Designing a minibinder against a Lactobacillales folate pathway enzyme

The target is 2-amino-4-hydroxy-6-hydroxymethyldihydropteridine diphosphokinase from Lactobacillales. The site spans a helix, loop and strand near its N terminus, along with part of its C-terminal region. All structures and changes in binding described here are computed, not measured.

Target sequence: MQTIYLSLGSNMGDRQYHLHEAVRLLGEHPQIIIEKQSKFYESSPVGGVKQDDFINLALKISSLLSPQELLTYLHEVEAKLQRVRKIHWGPRTIDIDILFYGDLEIQEEHLTIPHSQVFQRLFVLVPLLELVPEDFKYHEKLRKAIQQLSESQQKLVIVPEEIALDNVLNRQSRKFCLLLVKIRNEKVY

Starting binder, 66 residues in three helices: QEFLELLERLLEVVEDEPTDEQEYQAANRAEYAEKNVKDEEERKEAKKILIKMAEVVEKYEKKKKQ

Predicted starting complex, target first:
């Protein structure tokens, strides 16, 4: 079983819902365990002339899926969330990237691990640093990259959670309670 | 067997710091076990792990309400 770090990105508003939905879909896969989720971050250009509507988070997961099997499932999640939008050819609803897959180094036509941009994007690095342990192989490199990029006037803001999203999670908690009653009613032996 | 390994890992994650996402995952794994685990010994072991998860989740839910 390998520890994997993902980056997720989407727009504000409906994009927060899509980010939560993406995490939910990832956790539905029987071979994926969501271990930790970062806060939501919004990146804003300096000067405020043109707003970037991206909201980003990082995930720490555990999985038995191979790098290729994981990539295939990530594409399925992205495609599913794009189909929920009525605009079939519009901007992508969500981007999911593999940042690290255990200690693997992969350079293939459609898969590069560590991610080729992982050390170049503040909106990837800041959420990711919330999740990595102090003994993480690249921890010092992450901290140095953040320090250097913070001098470039990029700005990240923590995004508050929305109330409507709480209702979705509460419904899933009730489903769990119902399943627990069924399990407890069966004999333990 | 891979299913039990995944359940044990999920129990460890839930015991460390339960979240709403882990509650959701626990529910999905309980449903998965009910539908897909046919081996009686594996079902019995999975049920023990799921009950432990339920106890942690119930404590977390009570703490949230307080």
């Amino acid at each position: 079983m390998q520890t994997i770090y993902l980056s997720l990105g989407s727009n504000m508003g409906d994009r927060q819902y899509h980010l939560h939905e993406a995490v939910r879909l990832l956790g539905e896969h029987p071979q994926i365990i969501i271990e930790k989720q970062s806060k939501f971050y919004e990146s804003s250009p300096v000067g405020g002339v043109k707003q970037d509507d991206f909201i980003n988070l990082a995930l720490k997961i555990s999985s038995l899926l191979s790098p290729q099997e994981l990539l295939t499932y990530l594409h399925e999640v992205e495609a599913k969330l794009q189909r929920v939008r009525k605009i079939h050819w519009g901007p992508r609803t969500i981007d999911i990237d593999i940042l690290f897959y255990g200690d693997l180094e992969i350079q293939e036509e459609h898969l590069t691990i560590p991610h080729s941009q992982v050390f170049q994007r503040l909106f990837v690095l800041v959420p990711l640093l919330e999740l990595v342990p102090e003994d993480f192989k690249y921890h010092e490199k992450l901290r140095k990259a953040i320090q250097q990029l913070s001098e470039s006037q990029q700005k990240l803001v923590i995004v508050p959670e929305e109330i409507a999203l709480d209702n979705v999670l509460n419904r899933q908690s009730r489903k769990f309670c119902l399943l627990l009653v069924k399990i407890r009613n069966e004999k333990v032996y | 067997q891979e299913f039990l390994e995944l359940l044990e890992r999920l129990l460890e994650v839930v015991e460390d710091e339960p979240t709403d996402e882990q509650e959701y995952q626990a529910a999905n794994r309980a449903e998965y076990a009910e539908k897909n685990v046919k081996d009686e010994e594996e079902r019995k072991e999975a049920k023990k792990i799921l009950i432990k998860m339920a106890e942690v989740v119930e404590k977390y839910e009570k703490k949230k309400k307080q």

The first mutant combines Q25M and E58D. Binder Q25, in helix 2, hydrogen bonds to the backbone of target G27, I32 and I34, while E58, in helix 3, forms a salt bridge with target R184. This mutant is predicted to bind much more weakly than the start. It cannot be placed reliably, plausibly because methionine cannot reproduce the amide's hydrogen bonds.

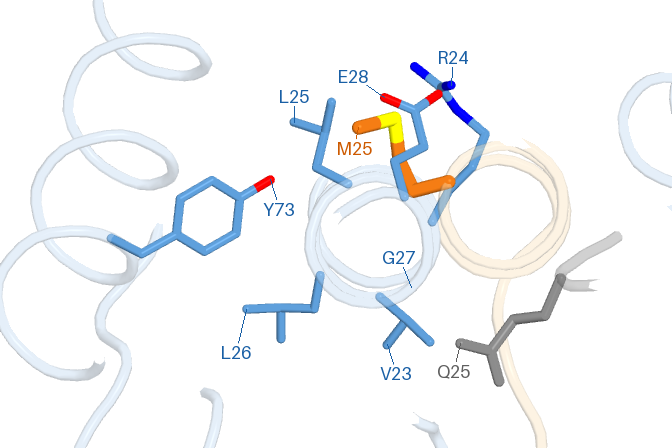
Q25M overlaid on the earlier pose near target G27 and E28, with the old side chain gray, the new one orange and target residues blue. These views use one predicted model apiece and draw its polar contacts as dashes; the text counts only contacts that most of the models share.

Next come A27K and E31P in helix 2, where A27 rests against target F176 and E31 grazes target L179. Predicted binding deteriorates sharply. No dependable pose emerges; proline may break the helix, or lysine may suit the basic target surface poorly.

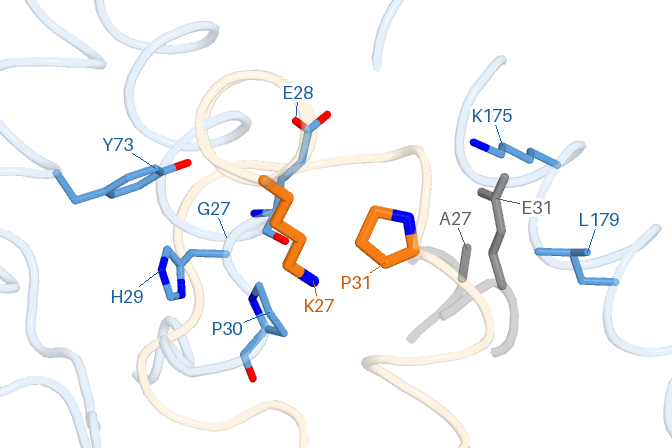
A27K and E31P overlaid on the earlier pose near target K175 and L179.

E2P and Q22Y replace a helix 1 glutamate lying against target L64 and a glutamine that hydrogen bonds to the backbone of target I34 and E35. One would expect this mutant to bind far more weakly. P2 only brushes L64, Y22 keeps just the E35 bond, and binder Q25 loses its bonds to target G27 and I32. The bulky ring probably disturbs this network.

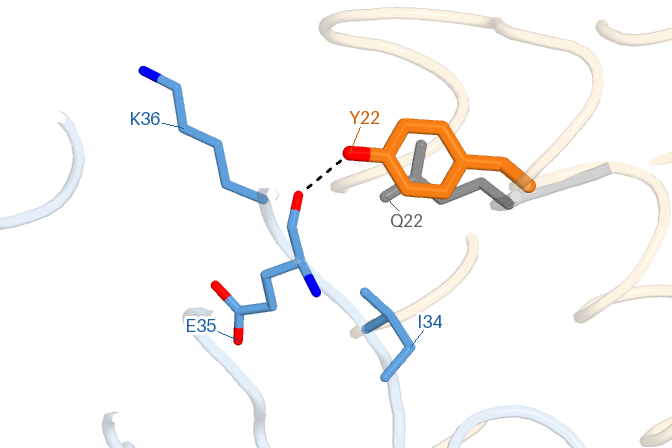
Q22Y beside target I34, E35 and K36.

E2P is then paired with L6V, at a leucine contacting target M1, Q31, I33 and L64. Introducing them raises predicted affinity, and both carry forward. V6 keeps all but Q31, while P2 grazes Q31 and L64. The contacts do not explain the gain, but proline is evidently tolerated at the helix start, which points to Q22Y in the previous mutant.

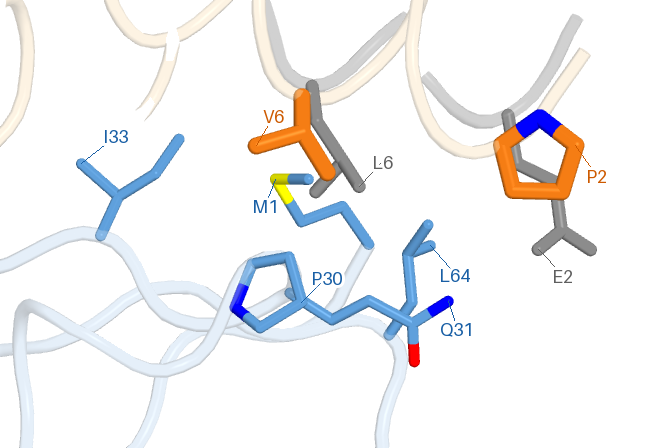
L6V and E2P near target M1, Q31, I33 and L64.

V6W and D20E alter that valine and an aspartate at the fringe of target R171 and K175. Under these changes, modelled binding is much worse than for the best design so far. The pose becomes uncertain, perhaps because tryptophan overfills a space that accepts leucine or valine.

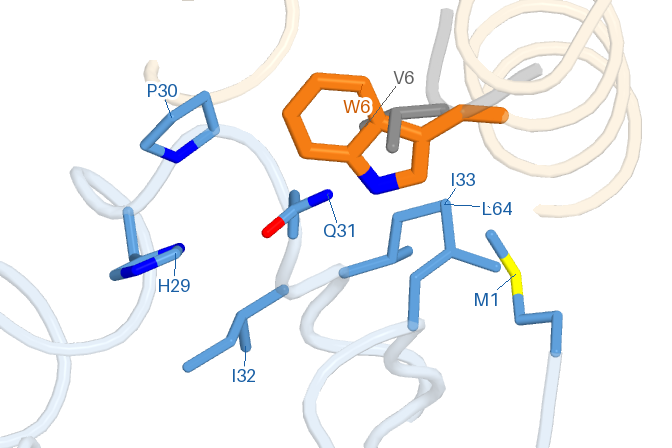
V6W among target M1, Q31, I33 and L64.

A26D and A30P replace helix 2 alanines that skim target L178. This mutant is predicted to show far weaker binding than the best design so far. It has no trustworthy placement, and either a charge near leucine or a mid-helix proline could be responsible.

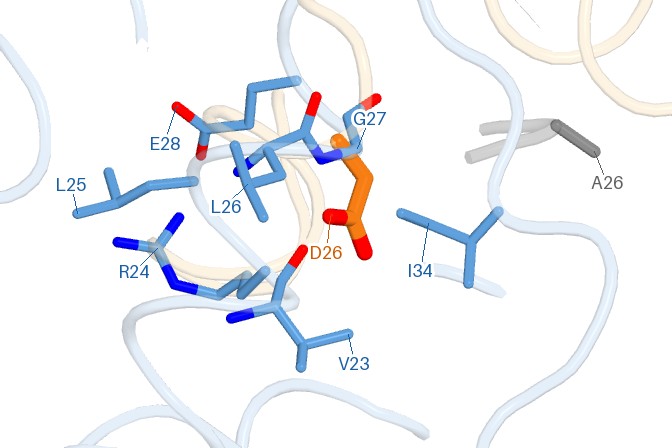
A26D overlaid on the earlier pose near target V23, G27 and I34.

A26G and A27K change the alanine near target L178 and its neighbor, now modelled against target R174. Predicted binding again deteriorates sharply, leaving no clear pose. Glycine may loosen the helix, and lysine may repel the arginine.

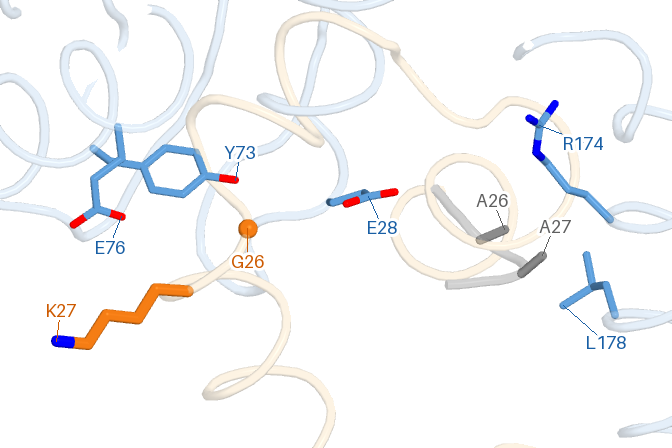
A27K and A26G overlaid on the earlier pose near target R174 and L178.

E21M and K47L replace a helix 2 glutamate contacting target V23 and I34 and a helix 3 lysine grazing target N185. One would expect tighter binding than with the best design so far, and both changes are kept. M21 adds target R24 and L169, L47 brushes target I183, and binder V6 gains target Q31. Methionine probably suits this largely nonpolar patch better than a carboxylate, though its effect is not isolated.

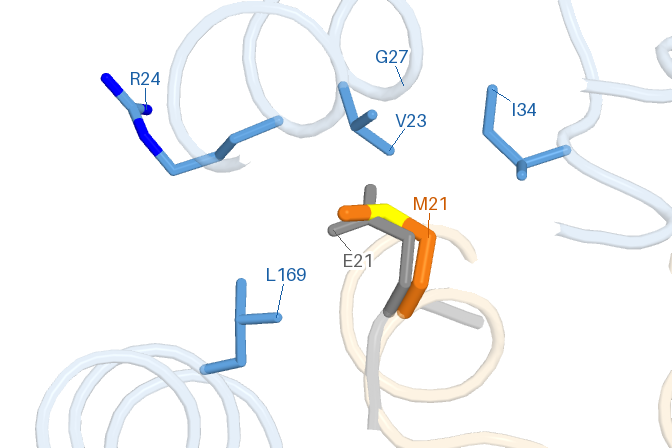
E21M among target V23, R24, I34 and L169.

L10V and E55L alter a helix 1 leucine against target I33 and a helix 3 glutamate salt-bridged to target R184. Introducing them greatly lowers predicted affinity. V10 still meets I33, but the salt bridge disappears, binder E5 loses target L64, and binder V6 loses target M1 and Q31. The shorter side chain may unsettle helix 1, and the lost charge may contribute.

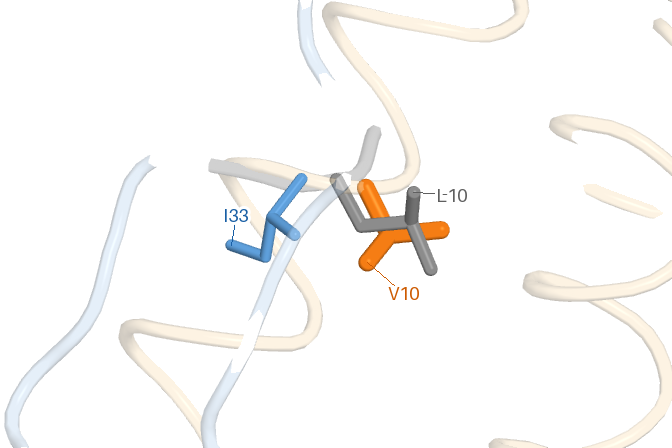
L10V beside target I33.

Y24W and A27E follow. Binder Y24 hydrogen bonds to target R24 and E28 and contacts L169 and Q172, while A27 lies against target F176. Under this pair, modelled binding is better, and both carry forward. W24 gives up the hydrogen bonds but covers target R24, G27, E28 and L169, and E27 lightly touches target S173, R174 and K175. A broader ring and an acid near basic residues may outweigh the losses, which include binder V13 against target E35 and Q25 against target I33.

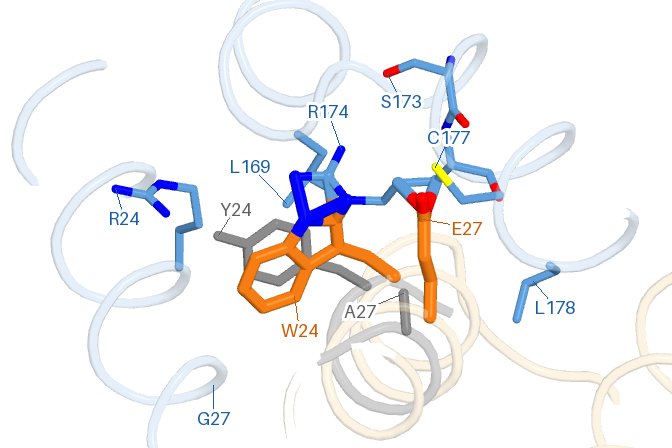
Y24W and A27E near target R24, G27, L169 and R174.

D20A and E27D remove an aspartate close to the like charge of target D166 and shorten the new glutamate. This mutant is expected to bind much more weakly than the best design so far. It lacks a credible pose despite removing that repulsion, possibly because D20 caps the start of helix 2 or because D27 is too short.

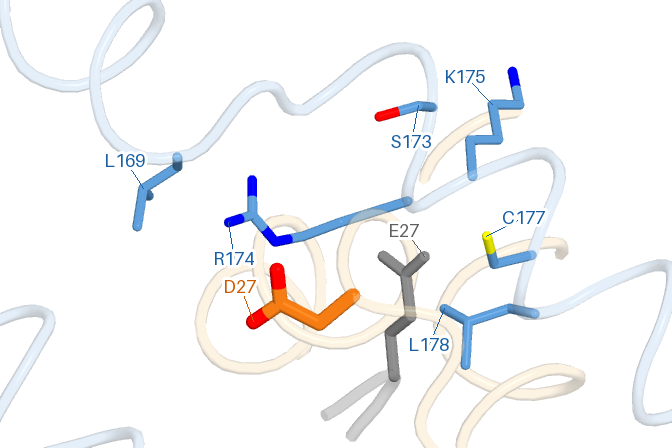
E27D overlaid on the earlier pose near target S173, R174 and K175.

D20V and E27P revisit the same acids, near target D166 and R174 respectively. Predicted binding deteriorates steeply, and the placement is again doubtful. Proline probably distorts helix 2, although every mutant replacing D20 has also fared poorly.

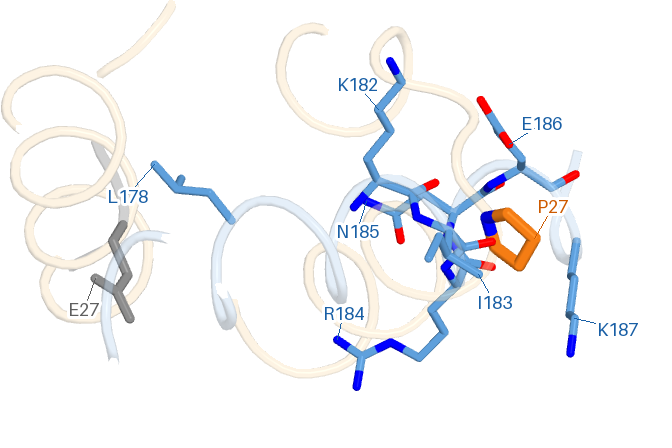
E27P overlaid on the earlier pose near target L178, K182 and I183.

M21L and E58N change the methionine against target V23, I34 and L169 and a glutamate now without a steady partner. One would expect about equally tight binding, so neither is kept. L21 loses L169 and N58 stays unengaged, while binder A30, E31 and E34 gain target F176, L179 and I183 respectively. Either hydrophobic side chain seems adequate at position 21.

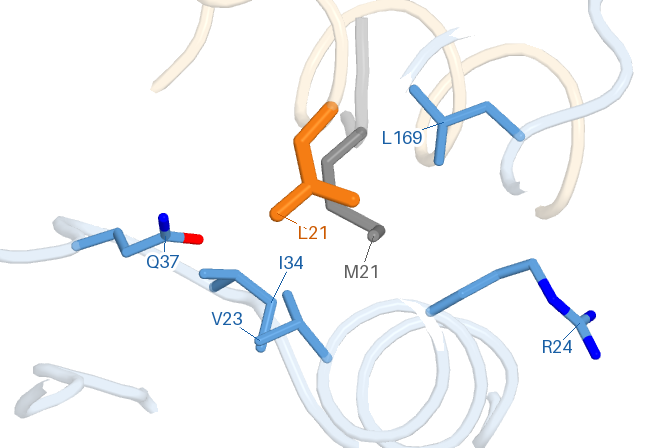
M21L near target V23, I34 and L169.

R9Y and L47M replace a helix 1 arginine, which contacts target M1 and I33 and salt-bridges to E35, and a leucine with no lasting contact. Introducing them leaves predicted affinity about the same, and neither is retained. Y9 keeps M1 and I33 and hydrogen bonds to target E35 and S62, perhaps compensating for the salt bridge. M47 reaches target I183 and binder F3 meets target P30, without evident benefit.

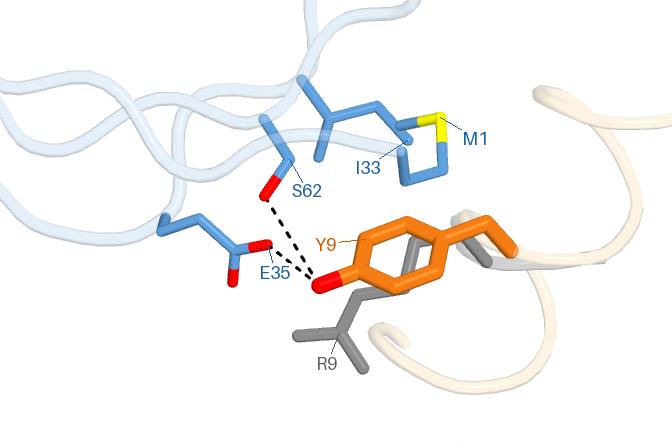
R9Y among target M1, I33, E35 and S62.

P2T and V13S alter helix 1 residues that lightly touch target Q31 and L64, and I33 and E35, respectively. Under these changes, modelled binding is much worse. T2 settles against L64, but S13 loses I33 and the pose shifts. Binder M21 leaves target V23, and Q22 loses its bond to target I34. Valine at 13 may help hold the binder's helices in register.

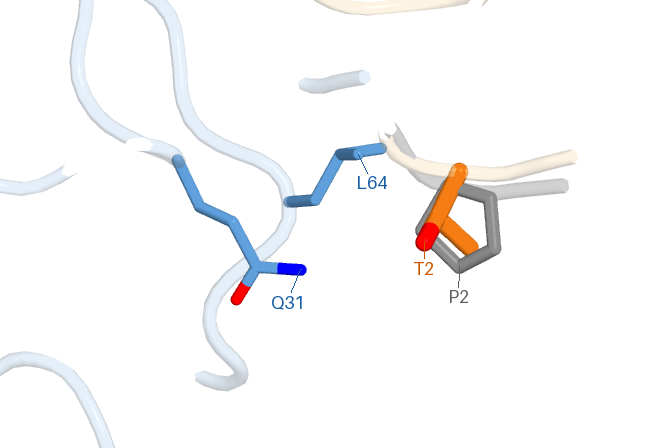
P2T beside target Q31 and L64.

K44R and E55D change a helix 3 lysine grazing target Y189 and a glutamate now lacking steady contact. This mutant is predicted to bind on par with the best design so far, which stays in place. R44 meets target V188 and D55 salt-bridges to target R184, suggesting that contacts with this tail add little.

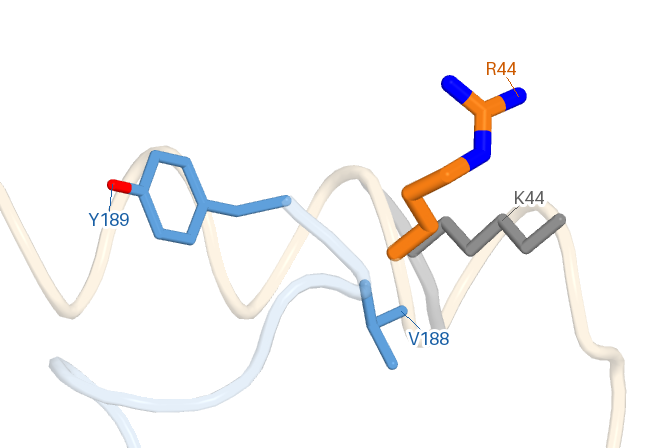
K44R beside target V188 and Y189.

The best design overall carries E2P, L6V, E21M, Y24W, A27E and K47L. It has a confidently modelled interface and is predicted to bind far better than the start.

Final sequence: QPFLEVLERLLEVVEDEPTDMQEWQAENRAEYAEKNVKDEEERKEALKILIKMAEVVEKYEKKKKQ

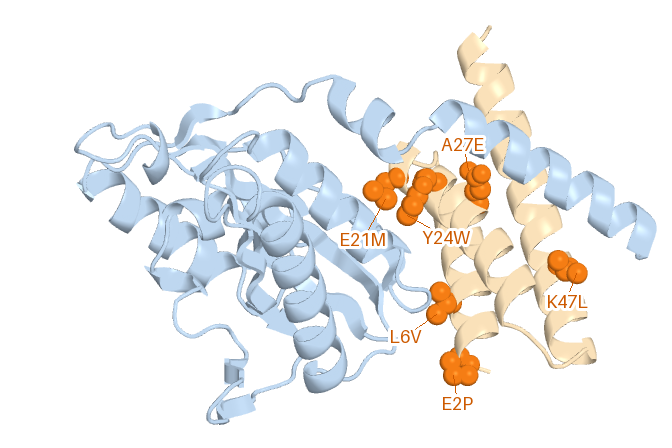
The final complex, with the target pale blue, the binder pale orange and side chains that differ from the start as orange spheres.

The predictions favor a binder whose Q22, Q25 and R29 hydrogen bond to the target backbone between G27 and E35. Around these, they favor methionine or leucine at binder position 21 against target V23 and I34, tryptophan at 24 over target R24 and G27, and glutamate at 27 near target R174 and K175. Helix 1 should cover target M1, I33 and L64 with a compact V6, L10 and either arginine or tyrosine at 9.

They disfavor proline or glycine within helix 2, lysine at 27, a large ring at 6 or 22, and replacing D20, Q25 or V13. Added contacts with the target's tail bring no clear predicted gain by themselves. Because every mutant carries a pair of changes, each preference for a single position remains an inference.